The target was catechol 2,3-dioxygenase from Streptomycetaceae, possibly a single domain of it.

Target sequence: MPALGGIHHVKFAVSDIQRSIEWYGRVFGFATTMEFKDDEGIVRGSVGKLTGLDNTLLAFRENKELSDSLSGFDPVSFAVQGKAEVQSWVDHLNAEGVENSGLRIAAIGYIVFFHDPDGIKLHVYSFDTPAPDEIEA

Starting minibinder: SILAKYGFTEEQLQDYFSMFMEFAEEEMPDEEKAEKNAKKNFEEFLQKKGISKKNAKELTKEQFELYKKQ

Co-folded model of the target and the binder:
Amino acid sequence: MPALGGIHHVKFAVSDIQRSIEWYGRVFGFATTMEFKDDEGIVRGSVGKLTGLDNTLLAFRENKELSDSLSGFDPVSFAVQGKAEVQSWVDHLNAEGVENSGLRIAAIGYIVFFHDPDGIKLHVYSFDTPAPDEIEA
Amino acid sequence: SILAKYGFTEEQLQDYFSMFMEFAEEEMPDEEKAEKNAKKNFEEFLQKKGISKKNAKELTKEQFELYKKQ
């Protein structure tokens, strides 16, 4: 059984790639490293780095039809260590004016969820698990 | 090597070229157009990093040949 070495990149379909680059720049520290142009020279794809995520790239493909069809889908959970880090994300999202769930307590971790400009559902999820007496009923 | 001068490892260059091919294969209607698009985008990417037009074309040719062997 061969092993995986990690996640090389995660790709999102987006309706307006420049808007997504800006929004992810503000929210996740997205910094473009590669642009992909169609035959007319228009940027239709981008790949870049996220703050603190050294081994996985985030990619965008501009495709409105596909983006619309995937709105509301939750393709990925970003990880942080614990409750304090999730709360720091809640504070950050609030400071950036991003509507979010606030800190939530689940059996498998502390979480905050929110949406990108196209309705992709995003989670920041902790590796630490809550104590049984903390779990919301 | 030329790669070290511009801060690339061979592995990085292969990864970058593969990503341009992946985009092109999804975006372009056929294989010939995908090849042309990927080469053009990759050459442009290399030139933006400061690699000469001549060297960018040579590196792109080498990377495409390596890609085909995979």

The structures and binding effects described here, however plausible, were computed rather than measured.

## Trial 1: Y16K, F20W, E26Q, N37S

Together, Y16K, F20W, E26Q and N37S made the modelled interaction much weaker than in the starting design, which remained the parent, the design on which replacements were made. In the parent, binder Y16 and F20 rested on target M34, binder E26 formed salt bridges with target K11 and R61, and binder N37 hydrogen-bonded to the backbone of target K37. The variant could not be placed reliably. Putting lysine on a nonpolar patch and neutralizing E26 were plausible costs, but neither was isolated.

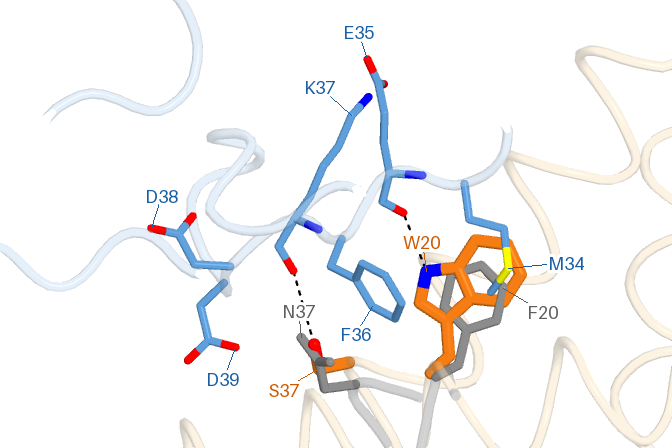
Binder F20W and N37S near target M34, F36 and K37, with old side chains gray, new ones orange and target residues blue. Dashes in these pictures mark polar contacts in a single prediction; the description keeps to bonds found in a majority of the models.

## Trial 2: F23N

With F23N alone, the modelled interaction got weaker. From binder helix 2, the phenylalanine had lain against target F36, K37, R44 and R61, whereas asparagine reached only F36. A small amide probably could not match a ring that covered both an aromatic neighbor and long basic side chains.

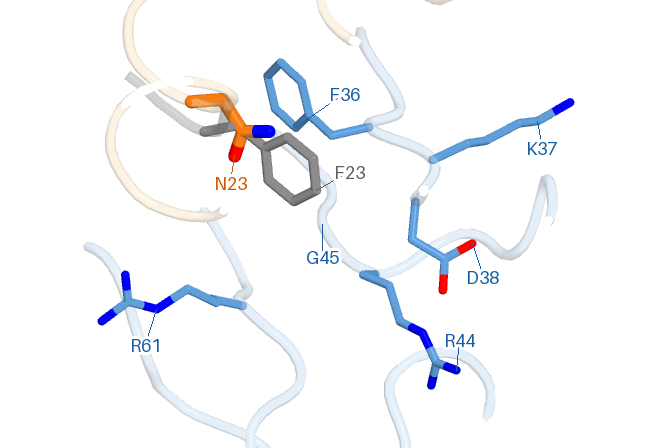
Binder F23N beside target F36, K37, R44 and R61.

## Trial 3: F23N, E27D, N37G, N41Q

Combining F23N with E27D, N37G and N41Q also weakened the modelled interaction. Binder N23 now hydrogen-bonded to target R61, and binder D27 kept the salt bridge to that arginine. In binder helix 3, Q41 preserved a hydrogen bond to the backbone of target K37, while the new glycine lost the one its predecessor had made. The polar contacts apparently did not make up for the missing ring, although the other replacements may have added costs.

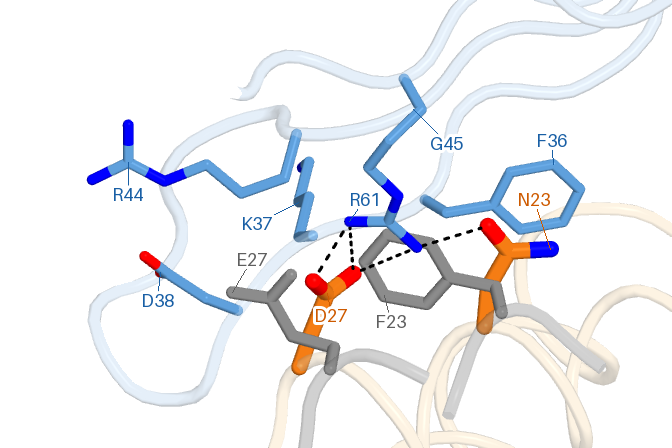
Binder F23N and E27D near target F36, D38, R44 and R61.

## Trial 4: F23K, E27K, M28Y, N41E

The modelled interaction became far weaker with F23K, E27K, M28Y and N41E. The set removed the ring at binder position 23, reversed a charge that had paired with target R61, and altered residues touching target D39 and K37. No trustworthy complex emerged, so the blame could not be divided.

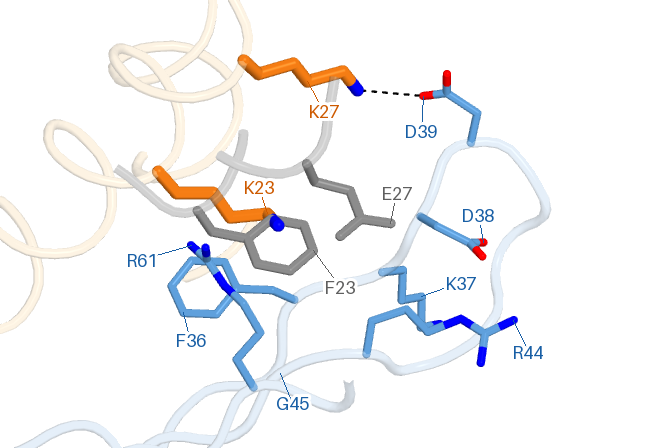
Binder F23K and E27K with target F36, D38, R44 and R61.

## Trial 5: F20L

F20L left the modelled interaction about unchanged, and the parent was kept. Like the phenylalanine before it, leucine in binder helix 2 sat against target M34 and F36. This suggested that a nonpolar side chain could serve here without being aromatic.

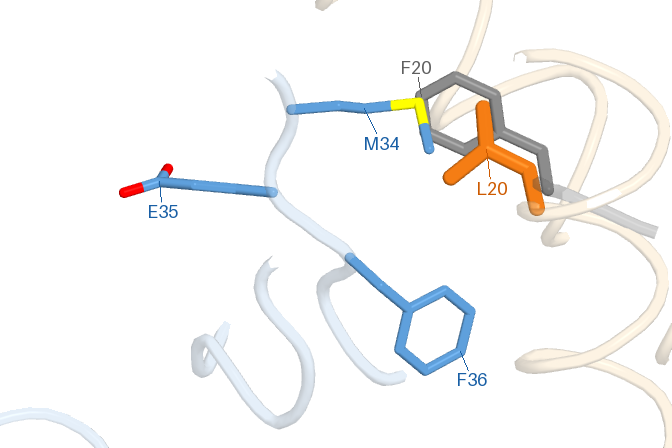
Binder F20L next to target M34, E35 and F36.

## Trial 6: N37R

N37R made no clear difference to the modelled interaction and was not carried forward. The binder gave up a hydrogen bond to the backbone of target K37, while its new arginine lay against target D38 and formed a salt bridge with target D39. A positive charge suited this acidic loop, but the exchange seemed roughly even.

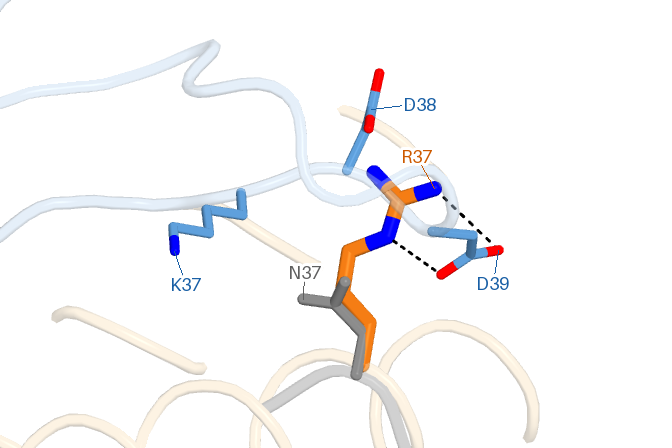
Binder N37R near target K37, D38 and D39.

## Trial 7: F23L, N41Q, E44D, F45W

A much weaker modelled interaction followed F23L, N41Q, E44D and F45W. Binder L23 retained only target F36 among the ring's partners, and the shorter binder D44 lost the salt bridge to target K37. Binder Q41 kept its backbone hydrogen bond, and binder W45 added one to target T33 while staying on target M34. Reduced packing at position 23 echoed F23N and probably contributed, though it was not tested separately.

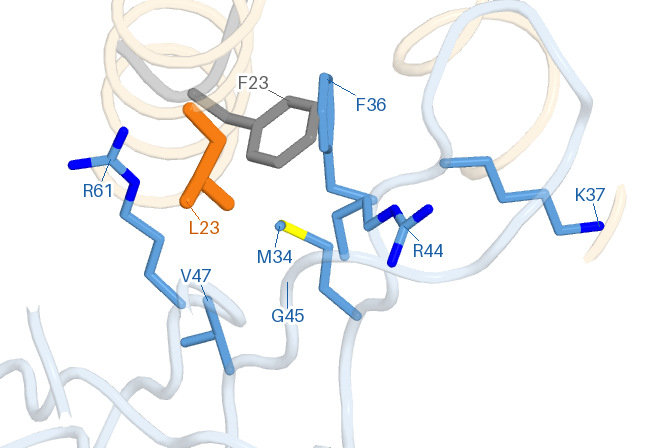
Binder F23L among target F36, K37, R44 and R61.

## Trial 8: D15V, M19W, M28V, F45L

D15V, M19W, M28V and F45L weakened the modelled interaction. In binder helix 2, W19 kept methionine's contacts with target H8, M34, F36 and V47 and extended to H9 and L57. Binder V28 still met target D39, but binder V15 had no lasting partner and binder L45 only grazed target M34. Salt bridges to target K11 and E35 also disappeared, perhaps because the bulky tryptophan shifted the helices.

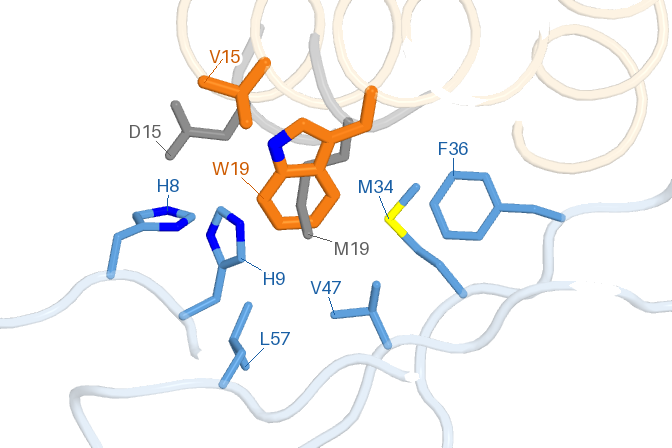
Binder M19W and D15V near target H8, H9, M34 and L57.

## Trial 9: Y16R, F20P, E26R, N41F

With Y16R, F20P, E26R and N41F, the modelled interaction weakened sharply. The variant's position on the target was uncertain, leaving only the parent's contacts to reason from. Arginine at binder position 26 would have faced the like charges of target K11 and R61, and proline could have distorted helix 2. The other replacements removed a ring from target M34 and a hydrogen bond from the backbone of target K37.

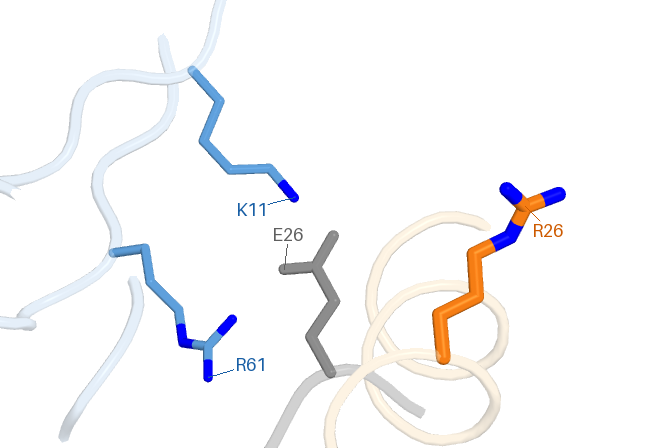
Binder E26R near target K11 and R61, with the variant laid onto the parent's pose.

## Trial 10: K33H

The modelled interaction held about steady with K33H, so the parent stayed. Lysine in binder helix 3 had made no consistent target contact, and histidine merely brushed target D39. There was apparently little to lose or gain in this exchange.

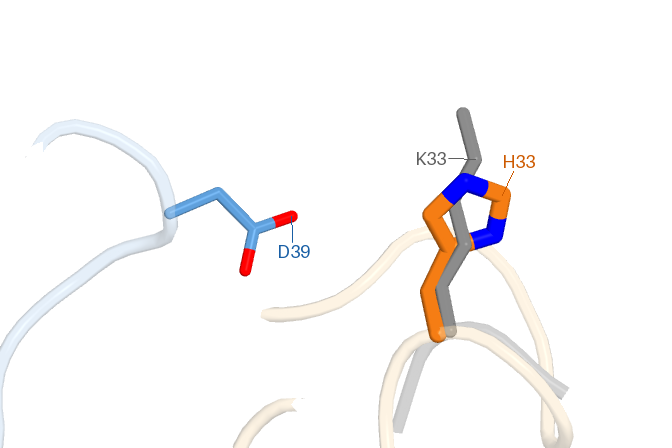
Binder K33H beside target D39.

## Trial 11: E27A, M28F, I51M, K61A

Binder replacements E27A, M28F, I51M and K61A left the modelled interaction much as it was and were not retained. Binder F28 rested on target D39 as methionine had, and binder positions 51 and 61 stayed out of contact. Alanine at position 27 gave up a salt bridge with target R61 but also removed a negative charge near target D38, effects that may have cancelled.

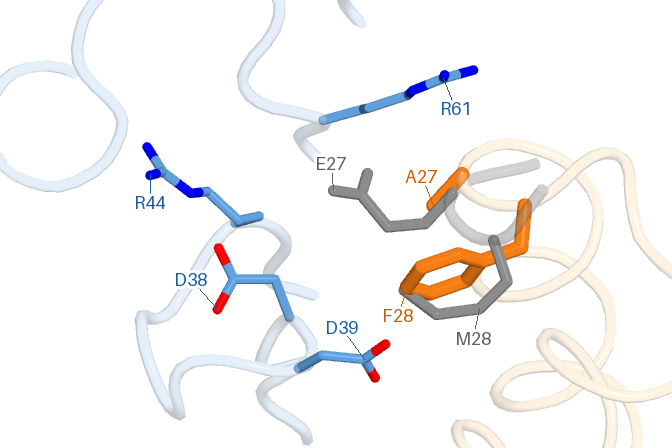
Binder E27A and M28F with target D38, D39, R44 and R61.

## Trial 12: F20Y

F20Y made the modelled interaction neither clearly stronger nor weaker, and the parent was unchanged. Tyrosine preserved the packing against target M34 and F36 and added a hydrogen bond to the backbone of target E35, while binder E22 lost its salt bridge to target K11. As with leucine, covering the nonpolar patch seemed to be what mattered.

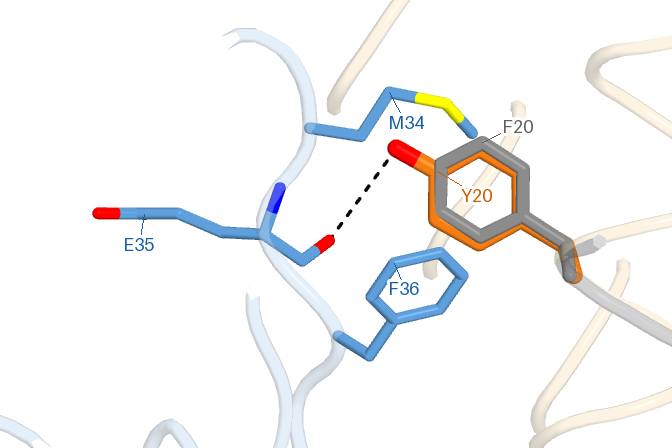
Binder F20Y against target M34, E35 and F36.

## Trial 13: M28Y

M28Y made the modelled interaction stronger, and this variant became the parent. In the binder loop after helix 2, tyrosine kept methionine's packing against target D39 and added a hydrogen bond to its backbone. Valine and phenylalanine had offered only packing, so the hydroxyl was a likely reason, although binder F23 also shifted toward target K11 and M34. The same replacement had been present in trial 4, where its companions evidently masked any benefit.

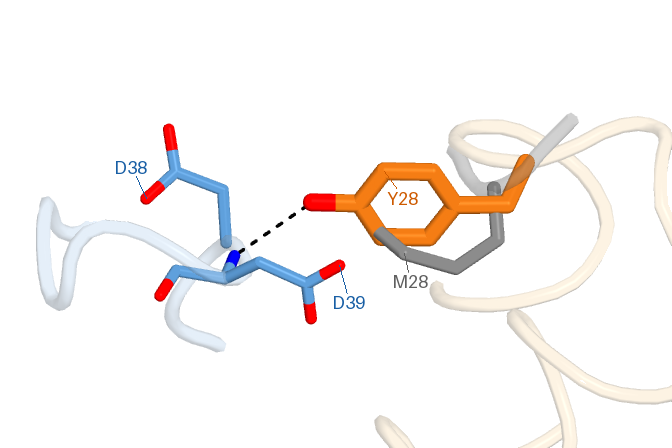
Binder M28Y beside target D38 and D39.

## Trial 14: D15S, F23Y, E26L, N41R

Against the new parent, D15S, F23Y, E26L and N41R gave a far weaker modelled interaction. Binder D15 had hydrogen-bonded to target H8, binder N41 had bonded to the backbone of target K37, and binder F23 had packed broadly around target F36. No dependable arrangement was found for the variant. As in trials 1 and 9, losing the acid that paired with target K11 and R61 was one suspect among several.

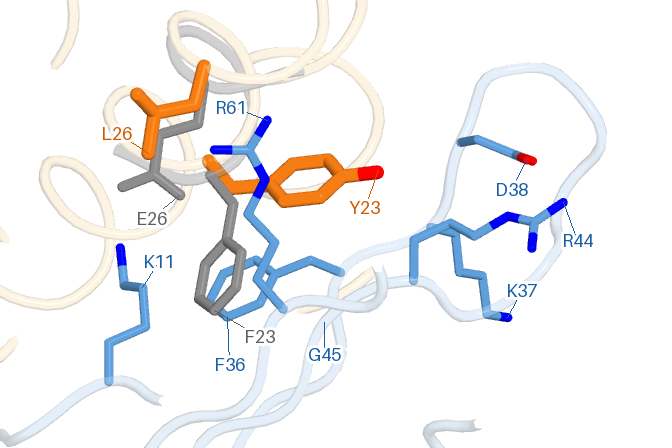
Binder F23Y and E26L near target K11, F36, R44 and R61.

## Trial 15: F23L, A24V, E27A, F45L

F23L, A24V, E27A and F45L greatly weakened the modelled interaction. The parent's F23, A24 and E27 had all touched target F36, and its F45 had touched target M34. The new contacts could not be determined, but removing rings while crowding in a branched valine may have spoiled the fit over this patch.

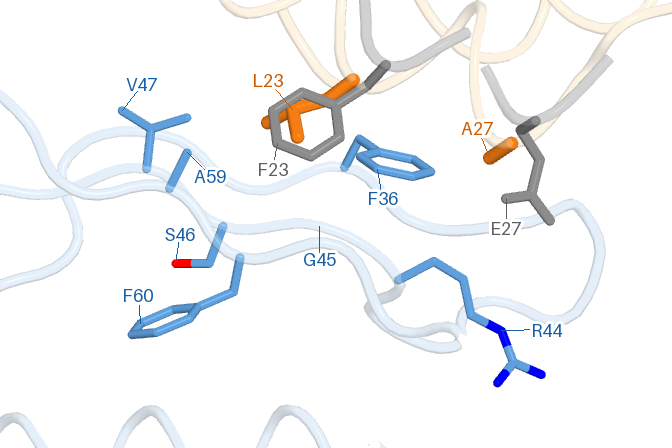
Binder F23L and E27A with target F36, R44, G45 and V47.

## Trial 16: E27D, N41D, E44L, F45R

The modelled interaction was much weaker after E27D, N41D, E44L and F45R. In the parent, binder E27 and N41 had met target F36, binder E44 had grazed target K37, and binder F45 had covered target M34. The variant had no convincing placement. Possible costs included a charge against that methionine and the loss of the amide that bonded to the backbone of target K37.

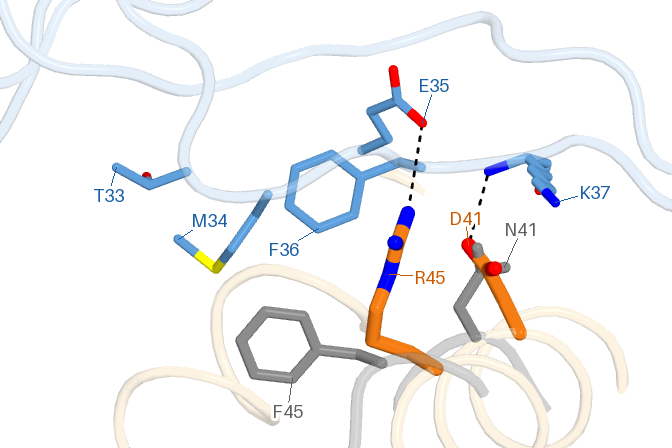
Binder N41D and F45R along target M34, F36 and K37.

## Trial 17: Y6F, E27R, K33R, K40R

With Y6F, E27R, K33R and K40R, the modelled interaction got stronger, and all four passed into the next parent. Binder E27 had sat near the like charge of target D38, whereas R27 formed a salt bridge with it, despite lying close to target R44. Binder R40 gained a salt bridge to target D39, and binder R33 kept the one lysine had made in the parent. Position 6, in helix 1, stayed off the interface. Better charge matching with the acidic loop was the likely explanation, though no single replacement could be credited.

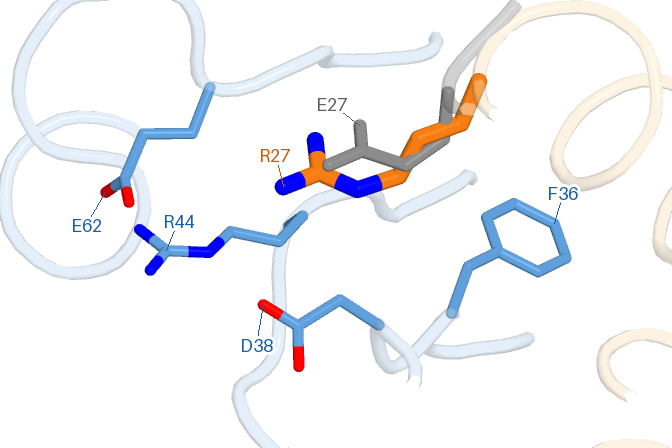
Binder E27R near target F36, D38 and R44.

## Trial 18: M19Y

M19Y weakened the modelled interaction and was dropped. Methionine had nestled among target H8, H9, M34, V47 and L57. Tyrosine hydrogen-bonded to target H8 and reached F36 but lost H9, V47 and L57, while binder D15 and F45 lost their contacts with target H8 and M34, respectively. A flexible chain probably fitted this surface better than a large rigid ring, in keeping with the M19W variant of trial 8.

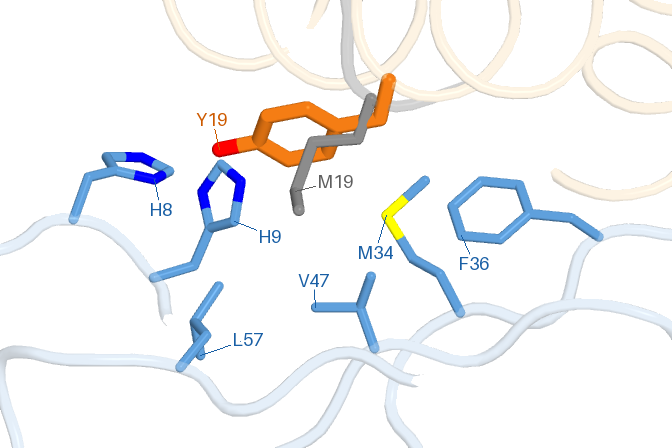
Binder M19Y among target H8, H9, M34, F36, V47 and L57.

## The final design and its lessons

The best design overall came from trial 17. It carried Y6F, E27R, M28Y, K33R and K40R, had a confidently predicted interface, and showed a stronger modelled interaction than the starting design.

Final sequence: SILAKFGFTEEQLQDYFSMFMEFAEERYPDEERAEKNAKRNFEEFLQKKGISKKNAKELTKEQFELYKKQ

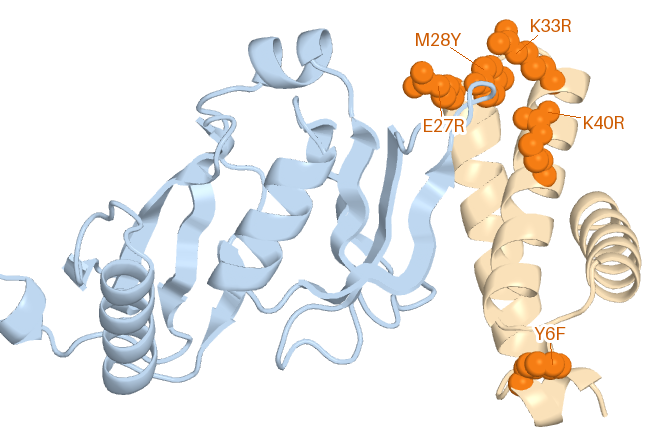
The final complex, with the target pale blue, the binder pale orange and side chains that differ from the start as orange spheres.

The predictions favored nonpolar cover over target M34, F36 and their neighbors, supplied by binder Y16, M19, F20, F23 and F45. Methionine did best at position 19 and phenylalanine at 23, whereas position 20 also accepted leucine or tyrosine.

Around that patch, they favored complementary polar groups. Acidic binder E22 and E26 paired with target K11, and E26 also paired with target R61. Binder amides N37 and N41 bonded to the backbone of target K37, whose charge was met by binder E44. Both predicted gains involved the target's D38 and D39 loop, through tyrosine at binder position 28 and, as a group, arginines at 27, 33 and 40.

The predictions argued against a small polar residue at binder position 23 and a bulky ring at 19. On the less certain evidence of combined replacements, they also disfavored removing the acid at 26, placing charges at 16 or 45, and putting proline into helix 2.